# Mutational analysis of a nanobody designed against UDP-N-acetylmuramoylalanine--D-glutamate ligase

The target is UDP-N-acetylmuramoylalanine--D-glutamate ligase from Bacillales, possibly a single domain of it.

Target sequence: MRPMVEFCVSNLSLGSETVKKILEEENEVDVLEYGCLGNCGQCFVQPYALVNGRLIVGEDAQDLLTAIRTYIEKVRAEDEAWRELGF

Starting nanobody, numbered sequentially along the chain: EVQLVESGGGLVQPGGSLRLSCAASGRTSDINHQGWYRQAPGKGRELVAGIDVASGETGYADSVKGRFTISRDNAKNTLYLQMNSLRPEDTAVYYCAFRARRLRRGRPVSTYYWGQGTLVTVSS

The two are predicted to dock like this:
Amino acid sequence: MRPMVEFCVSNLSLGSETVKKILEEENEVDVLEYGCLGNCGQCFVQPYALVNGRLIVGEDAQDLLTAIRTYIEKVRAEDEAWRELGF
Amino acid sequence: EVQLVESGGGLVQPGGSLRLSCAASGRTSDINHQGWYRQAPGKGRELVAGIDVASGETGYADSVKGRFTISRDNAKNTLYLQMNSLRPEDTAVYYCAFRARRLRRGRPVSTYYWGQGTLVTVSS
């Protein structure tokens, strides 16, 4: 199962565009972009994305990318652990 | 959002029993699976027991199979772990975890919720 990372168009100029391009090039996750993700309070304050619908916020592009990668790795590990128990 | 609170941890002698509880609040309608993880000192977190909310089917790690029993009380929105025949290697912080699997933009995704943990110490 591929993780889904969603970006808000209005947030791209705060540094999330760099993160989006990196993830698209790696092609290990689904990258989607929308005009509004319902987080308007965050769109003009900090770079952010949704990972499988969960809000991930960074202080800058580097912090956001690190946080996204950390959460994706965690989700993949948990999905495998549940699969091993039969779920 | 979902909030999970574990309780029931403590000090117990080898061969003893403990029952852990996990009280859940918030939006739980999307939860498909519930389970217990543990993390021993200096080790990674491992999933030891799980239950499918809809079917009631259970699964256990080999290290606890036959000794631990996962169950739930839908009316109280509470998950339990009955731990019997406890051993020193069962010493860990135990975490309640809920797994939501749903369609987002037409694709299946997983989201995980965690409690703060409850310490279980098995020592003579």

Every structure and binding outcome described here is a computational prediction, not a measurement.

1. The first design mutates Tyr112 to Gln in the binder's CDR3 loop. Taken on its own, this is predicted to favor binding. Tyrosine lies against target Glu78 and Trp82 and hydrogen-bonds to Asp79, whereas glutamine keeps the Glu78 contact and hydrogen-bonds to Trp82. Although binder Tyr37 loses Glu78, a smaller, neutral polar side chain seems to suit this site. Gln112 is carried forward.

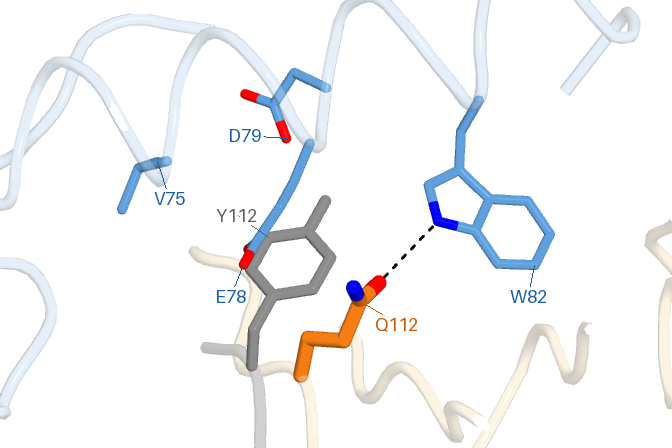
Binder Tyr112 to Gln, with the old side chain gray, the new one orange, and target Val75, Glu78, Asp79 and Trp82 blue. The close-ups each come from a single predicted structure, whose polar contacts are dashed; some don't hold up in repeat predictions, and the text doesn't count them.

2. With Ser110 to Ala in CDR3, affinity is estimated to be close to that of the best design so far. Either residue only grazes target Met1, Asn52 and Asp79, so the hydroxyl probably contributes little. Serine stays.

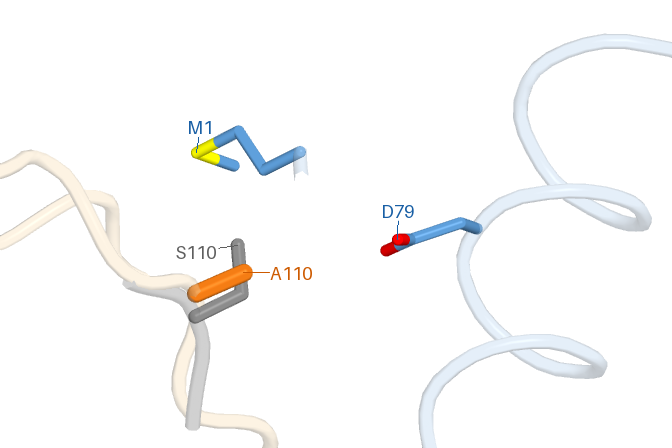
Binder Ser110 to Ala beside target Met1 and Asp79.

3. This design combines His33 to Leu and Gln34 to Lys in CDR1 with Arg105 to His in CDR3. The predicted effect is to leave binding as it was. Leu33 covers target Trp82 and Phe87 as histidine does, and residue 34 remains peripheral. His105 exchanges a salt bridge with target Glu6 for a hydrogen bond, keeping Tyr34 but losing Met4 and Leu32. The set is not adopted.

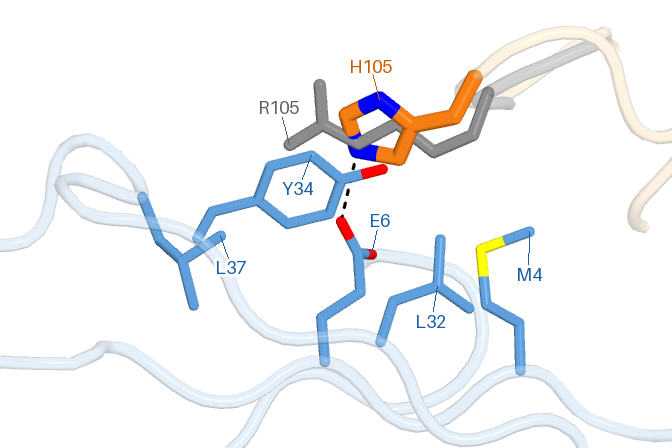
Binder Arg105 to His among target Met4, Glu6, Leu32 and Tyr34.

4. Taken together, binder Gln34 to Lys, Arg102 to Phe and Arg105 to His are predicted to favor binding. Here His105 hydrogen-bonds to target Glu6 and Tyr34 while preserving arginine's packing against Met4, Leu32 and Tyr34. Phe102, in CDR3, only brushes target Asn52, and Lys34 remains peripheral, so the contacts do not readily explain the gain. Comparison with design 3 suggests that adding Phe102 or keeping His33 matters, but isolates neither. All three mutations are carried forward.

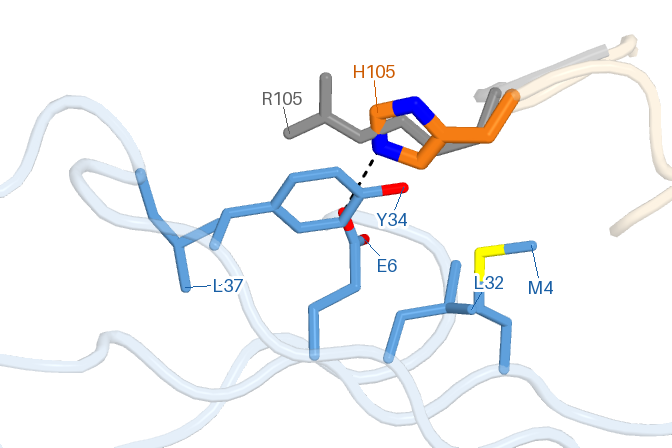
Binder Arg105 to His with target Met4, Glu6, Leu32 and Tyr34.

5. With Arg107 to Pro, Ser110 to Ala and Thr111 to Gln in CDR3, estimated affinity is lower than that of the best design so far. Proline gives up the salt bridge to target Asp30, alanine loses the hydrogen bond that serine now makes to Asp79, and glutamine bonds to the target backbone at Asn52 and Gly53 instead of to Tyr71. Binder His105 also loses its hydrogen bonds. The missing salt bridge is a plausible cause, though not an isolated one.

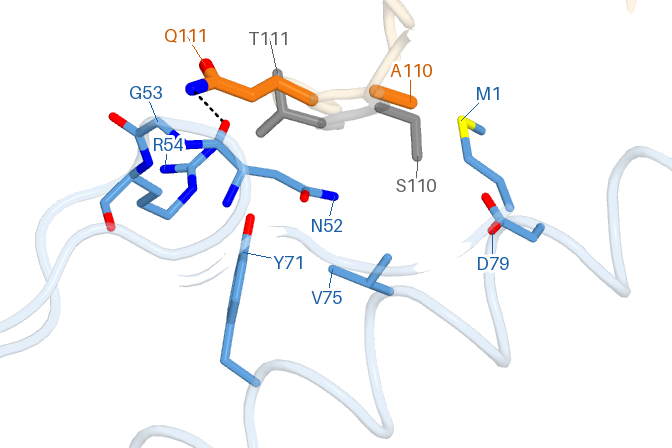
Binder Ser110 to Ala and Thr111 to Gln near target Asn52, Gly53, Tyr71 and Asp79.

6. The next design carries His33 to Phe in CDR1, Gly59 to Glu in CDR2 and Phe102 to Gly in CDR3. The predicted effect is to reduce binding sharply. No reliable complex emerges, so the new contacts are unknown. Larger side chains at binder positions 33 and 59 might crowd target Trp82, Leu85 and Phe87, a hydrophobic patch that would also suit a carboxylate poorly.

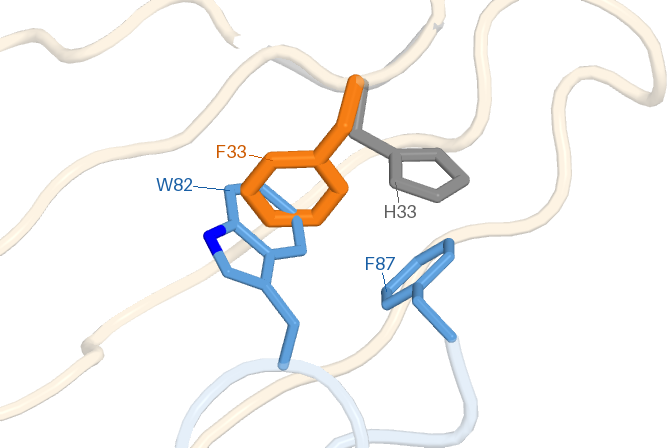
Binder His33 to Phe, overlaid on the earlier design's pose, with target Trp82 and Phe87.

7. In combination, Phe102 to Glu, Gln112 to Leu and Tyr113 to Ser in CDR3 are predicted to disfavor binding. Neither Glu102 nor Ser113 engages the target steadily. Leu112 rests against target Glu78 and Trp82 but cannot make glutamine's side-chain hydrogen bond, and binder Ser110 loses its bonds to target Asn52 and Asp79. These polar losses may underlie the decline.

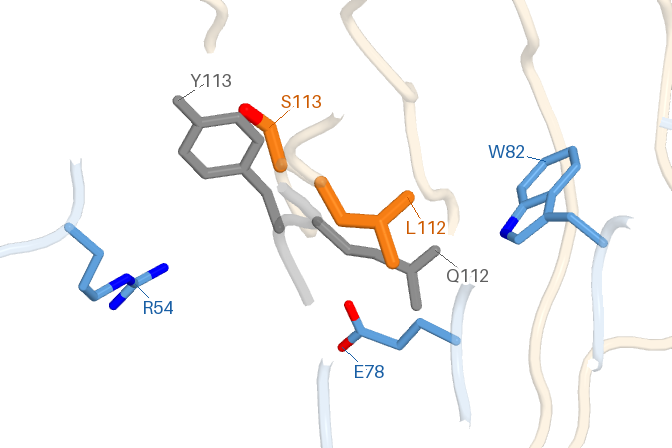
Binder Gln112 to Leu and Tyr113 to Ser near target Arg54, Glu78 and Trp82.

8. With His33 to Arg and Lys34 to Ser in CDR1 and Val109 to Met in CDR3, estimated affinity falls below that of the best design so far. Arg33 still meets target Trp82 and Phe87, and Met109 still meets Met4 and Asn52. However, binder Ser110 loses its hydrogen bonds and Arg101 leaves target Met1. The longer methionine may displace the loop, although the CDR1 mutations could also contribute.

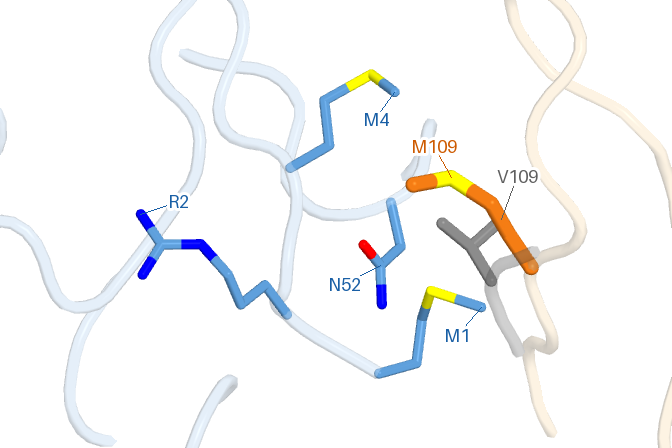
Binder Val109 to Met beside target Met1, Arg2, Met4 and Asn52.

9. Binder Ser110 to Ala is tested alone again, now on design 4. Its predicted effect is to leave binding unchanged. The side-chain hydrogen bond to target Asp79 disappears while the backbone bond to Asn52 persists, which suggests that the hydroxyl is dispensable even when it has a partner. Serine is retained.

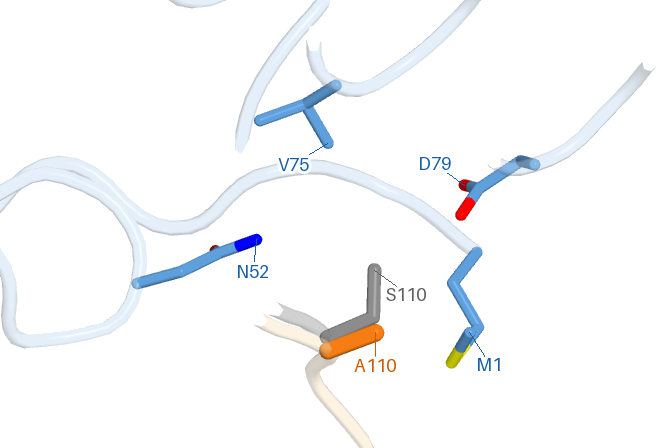
Binder Ser110 to Ala with target Met1, Asn52, Val75 and Asp79.

10. On its own, Pro108 to Leu in CDR3 appears binding-neutral in the prediction. Both residues lie against target Met1, so a nonpolar contact seems to serve without proline's rigid ring. Binder Trp114 loses contact with target Lys74 at no evident net cost. The mutation is not kept.

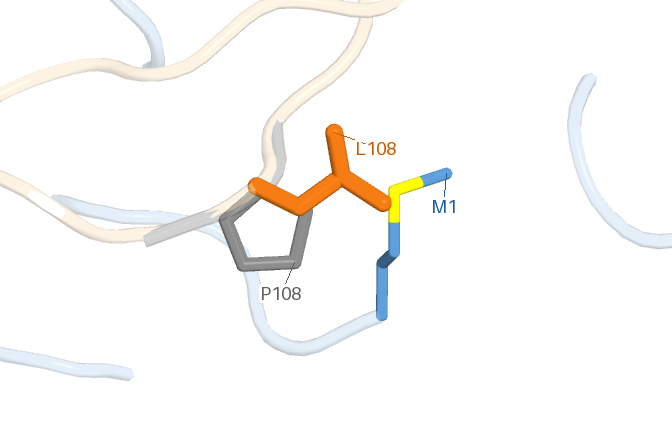
Binder Pro108 to Leu beside target Met1.

11. With Gly50 to Ile and Gly59 to Pro in CDR2 and Ser110 to Glu in CDR3, estimated affinity is far below that of the best design so far. The binder cannot be placed with confidence, so any explanation is tentative. Both glycines lie near target Leu85 and Phe87, where room may be limited, and Glu110 would bring a negative charge toward target Asp79.

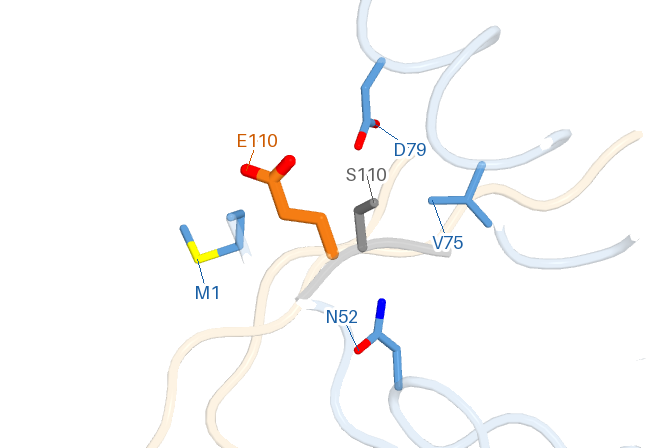
Binder Ser110 to Glu with target Met1, Asn52, Val75 and Asp79.

12. This design combines His105 to Arg, Ser110 to Ala and Gln112 to Asp in CDR3. The predicted effect is to reduce binding. Arg105 regains its salt bridge with target Glu6, while Asp112 keeps the hydrogen bond to target Trp82 but sits close to the similarly charged Glu78. Since Ala110 alone is neutral, repulsion at position 112 is a likely cause, though the reversion at 105 may share responsibility.

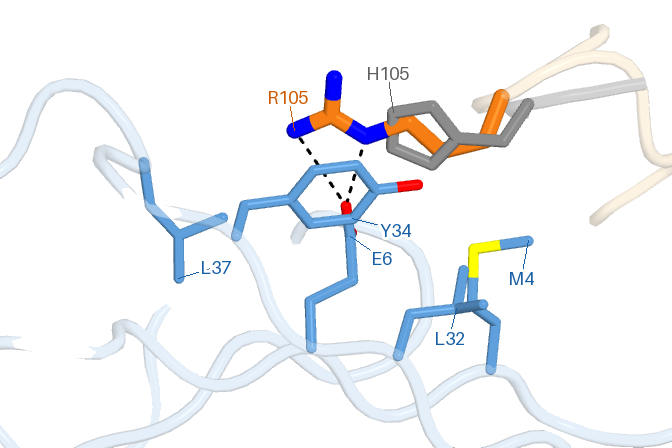
Binder His105 to Arg among target Met4, Glu6, Leu32 and Tyr34.

13. Taken alone, binder Gln112 to Leu is predicted to disfavor binding. Leucine packs against target Glu78 and Trp82 and gains a backbone hydrogen bond to Arg54, but the bond to Trp82 is lost, and the binder's framework Trp114 disengages from target Lys74 and Glu78. Alongside the tyrosine and aspartate designs, this suggests that position 112 prefers a modestly sized, uncharged hydrogen-bonding group.

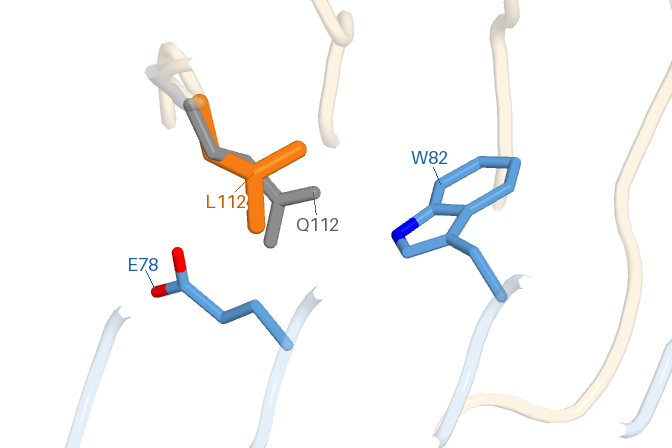
Binder Gln112 to Leu beside target Glu78 and Trp82.

14. With Arg101 to Ser, Arg104 to His and Pro108 to Asn in CDR3, estimated affinity is lower than that of the best design so far. Positions 101 and 108 both give up their packing against target Met1. His104 hydrogen-bonds to target Glu6 but lacks arginine's salt bridge and its reach to Met4 and Gly53. Lost charge pairing, lost packing or both could be responsible.

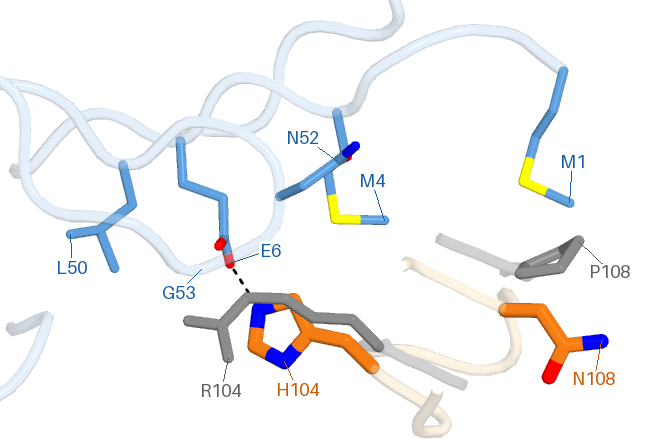
Binder Arg104 to His and Pro108 to Asn near target Met1, Met4, Glu6 and Gly53.

15. Binder Arg107 to Pro is next made alone. Its predicted effect is to reduce binding greatly. The salt bridge to target Asp30 and the packing against Met4 vanish, binder Arg101 and Pro108 leave target Met1, and binder His105 loses its bond to Glu6. Arginine probably anchors the loop, although proline may also distort the backbone. The contacts do not explain why design 5, which includes this mutation, suffers less.

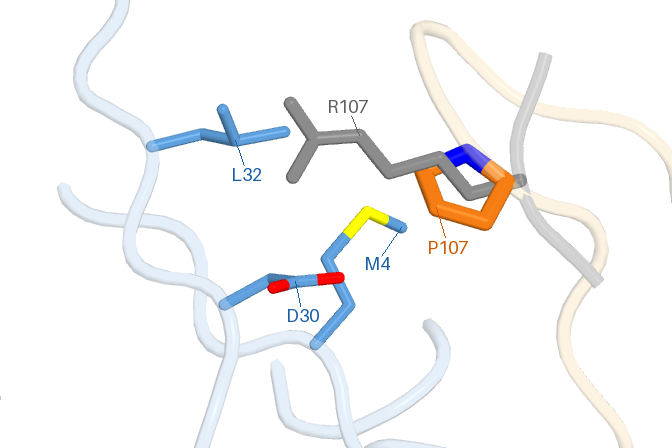
Binder Arg107 to Pro with target Met4, Asp30 and Leu32.

16. By itself, Arg99 to Ser in CDR3 is predicted to be binding-neutral. Serine still touches target Trp82 but forfeits the salt bridge to Asp79, and binder Tyr37 loses its hydrogen bond to Trp82. The ion pair may add little, as happens when its attraction only repays the cost of shedding water. Arginine stays.

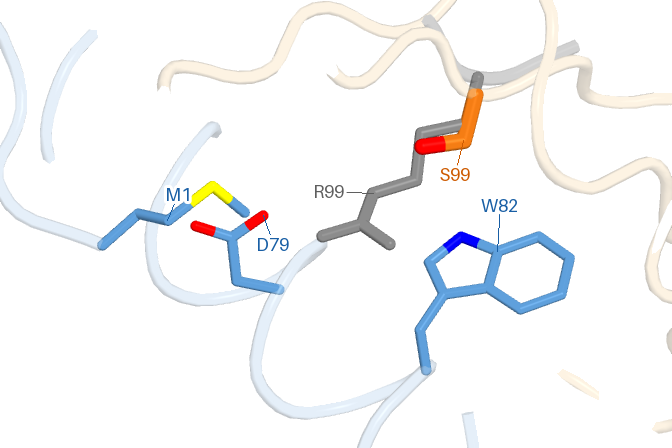
Binder Arg99 to Ser near target Met1, Asp79 and Trp82.

17. With Thr111 to Val in CDR3, estimated affinity is close to that of the best design so far. Valine has threonine's shape without its hydroxyl, and trades a hydrogen bond to target Tyr71 for packing against Arg54. The exchange seems roughly even, and threonine is retained.

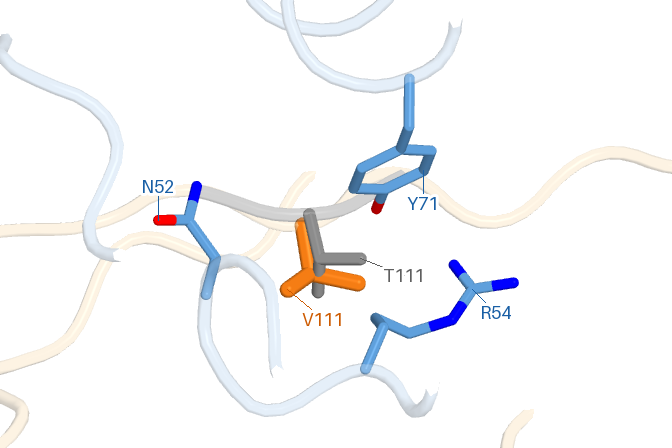
Binder Thr111 to Val beside target Asn52, Arg54 and Tyr71.

18. Mutating binder Arg99 to Ala essentially leaves predicted binding as it was. As with serine, contact with target Trp82 survives while the Asp79 salt bridge is lost, strengthening the inference that this charge pair is dispensable. The mutation is not adopted.

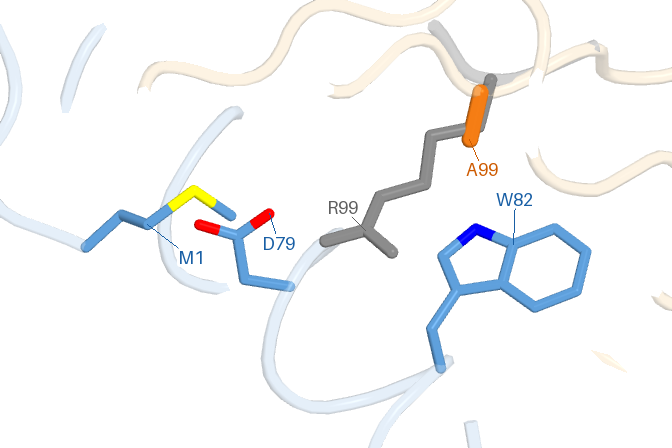
Binder Arg99 to Ala near target Met1, Asp79 and Trp82.

19. Together, Gly50 to Arg, Asp52 to Trp and Gly59 to Tyr in CDR2 are predicted to disfavor binding strongly. No dependable binding geometry results. Before mutation, binder Asp52 rests against target Phe87 and the glycines skim Leu85 and Phe87, so three bulky replacements may simply not fit.

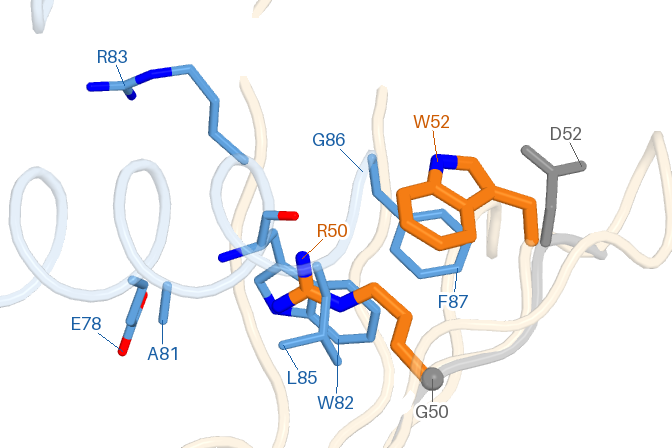
Binder Gly50 to Arg and Asp52 to Trp, overlaid on the earlier design's pose, with target Ala81, Trp82, Leu85 and Phe87.

The best design overall is design 4, which carries Gln34 to Lys, Arg102 to Phe, Arg105 to His and Tyr112 to Gln. It is predicted to bind far better than the starting nanobody, with moderate confidence in the modelled interface.

Final sequence: EVQLVESGGGLVQPGGSLRLSCAASGRTSDINHKGWYRQAPGKGRELVAGIDVASGETGYADSVKGRFTISRDNAKNTLYLQMNSLRPEDTAVYYCAFRARFLRHGRPVSTQYWGQGTLVTVSS

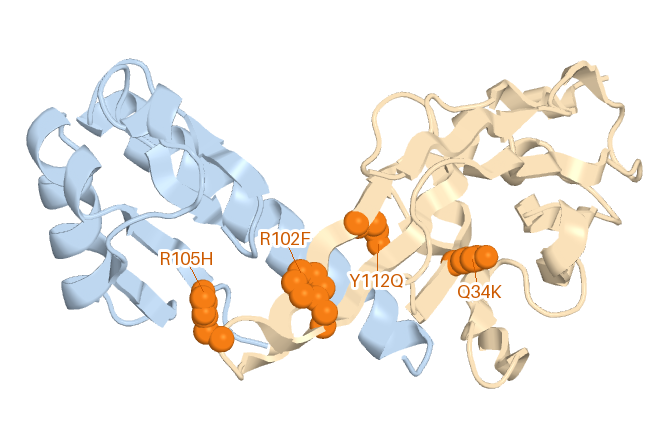
The final complex, with the target pale blue, the binder pale orange and the side chains that differ from the start as orange spheres.

The predictions favor a binder that engages two surfaces of this target. On the target's strands, CDR3 pairs Arg107 with Asp30 and Arg104 with Glu6, and both arginines also pack against Met4. Binder His105 hydrogen-bonds to target Glu6 and Tyr34, while binder Val109 and Pro108 supply nonpolar contact with Met4 and Met1. Of these, Arg107 has the clearest support, although proline is its only tested replacement.

On the target's helix, the predictions favor a neutral amide at binder position 112, beside Glu78 and Trp82, over tyrosine, leucine or, less certainly, aspartate. Binder His33, Tyr37, Leu47 and Trp114 provide the surrounding aromatic and aliphatic surface. Binder positions 99, 108, 110 and 111 tolerate the single replacements tried, without gain. The changes to avoid are proline at 107 and probably negative charge near target Glu78 or Asp79. Added bulk at binder Gly50 and Gly59 also appears unfavorable, although that evidence comes only from combined mutations.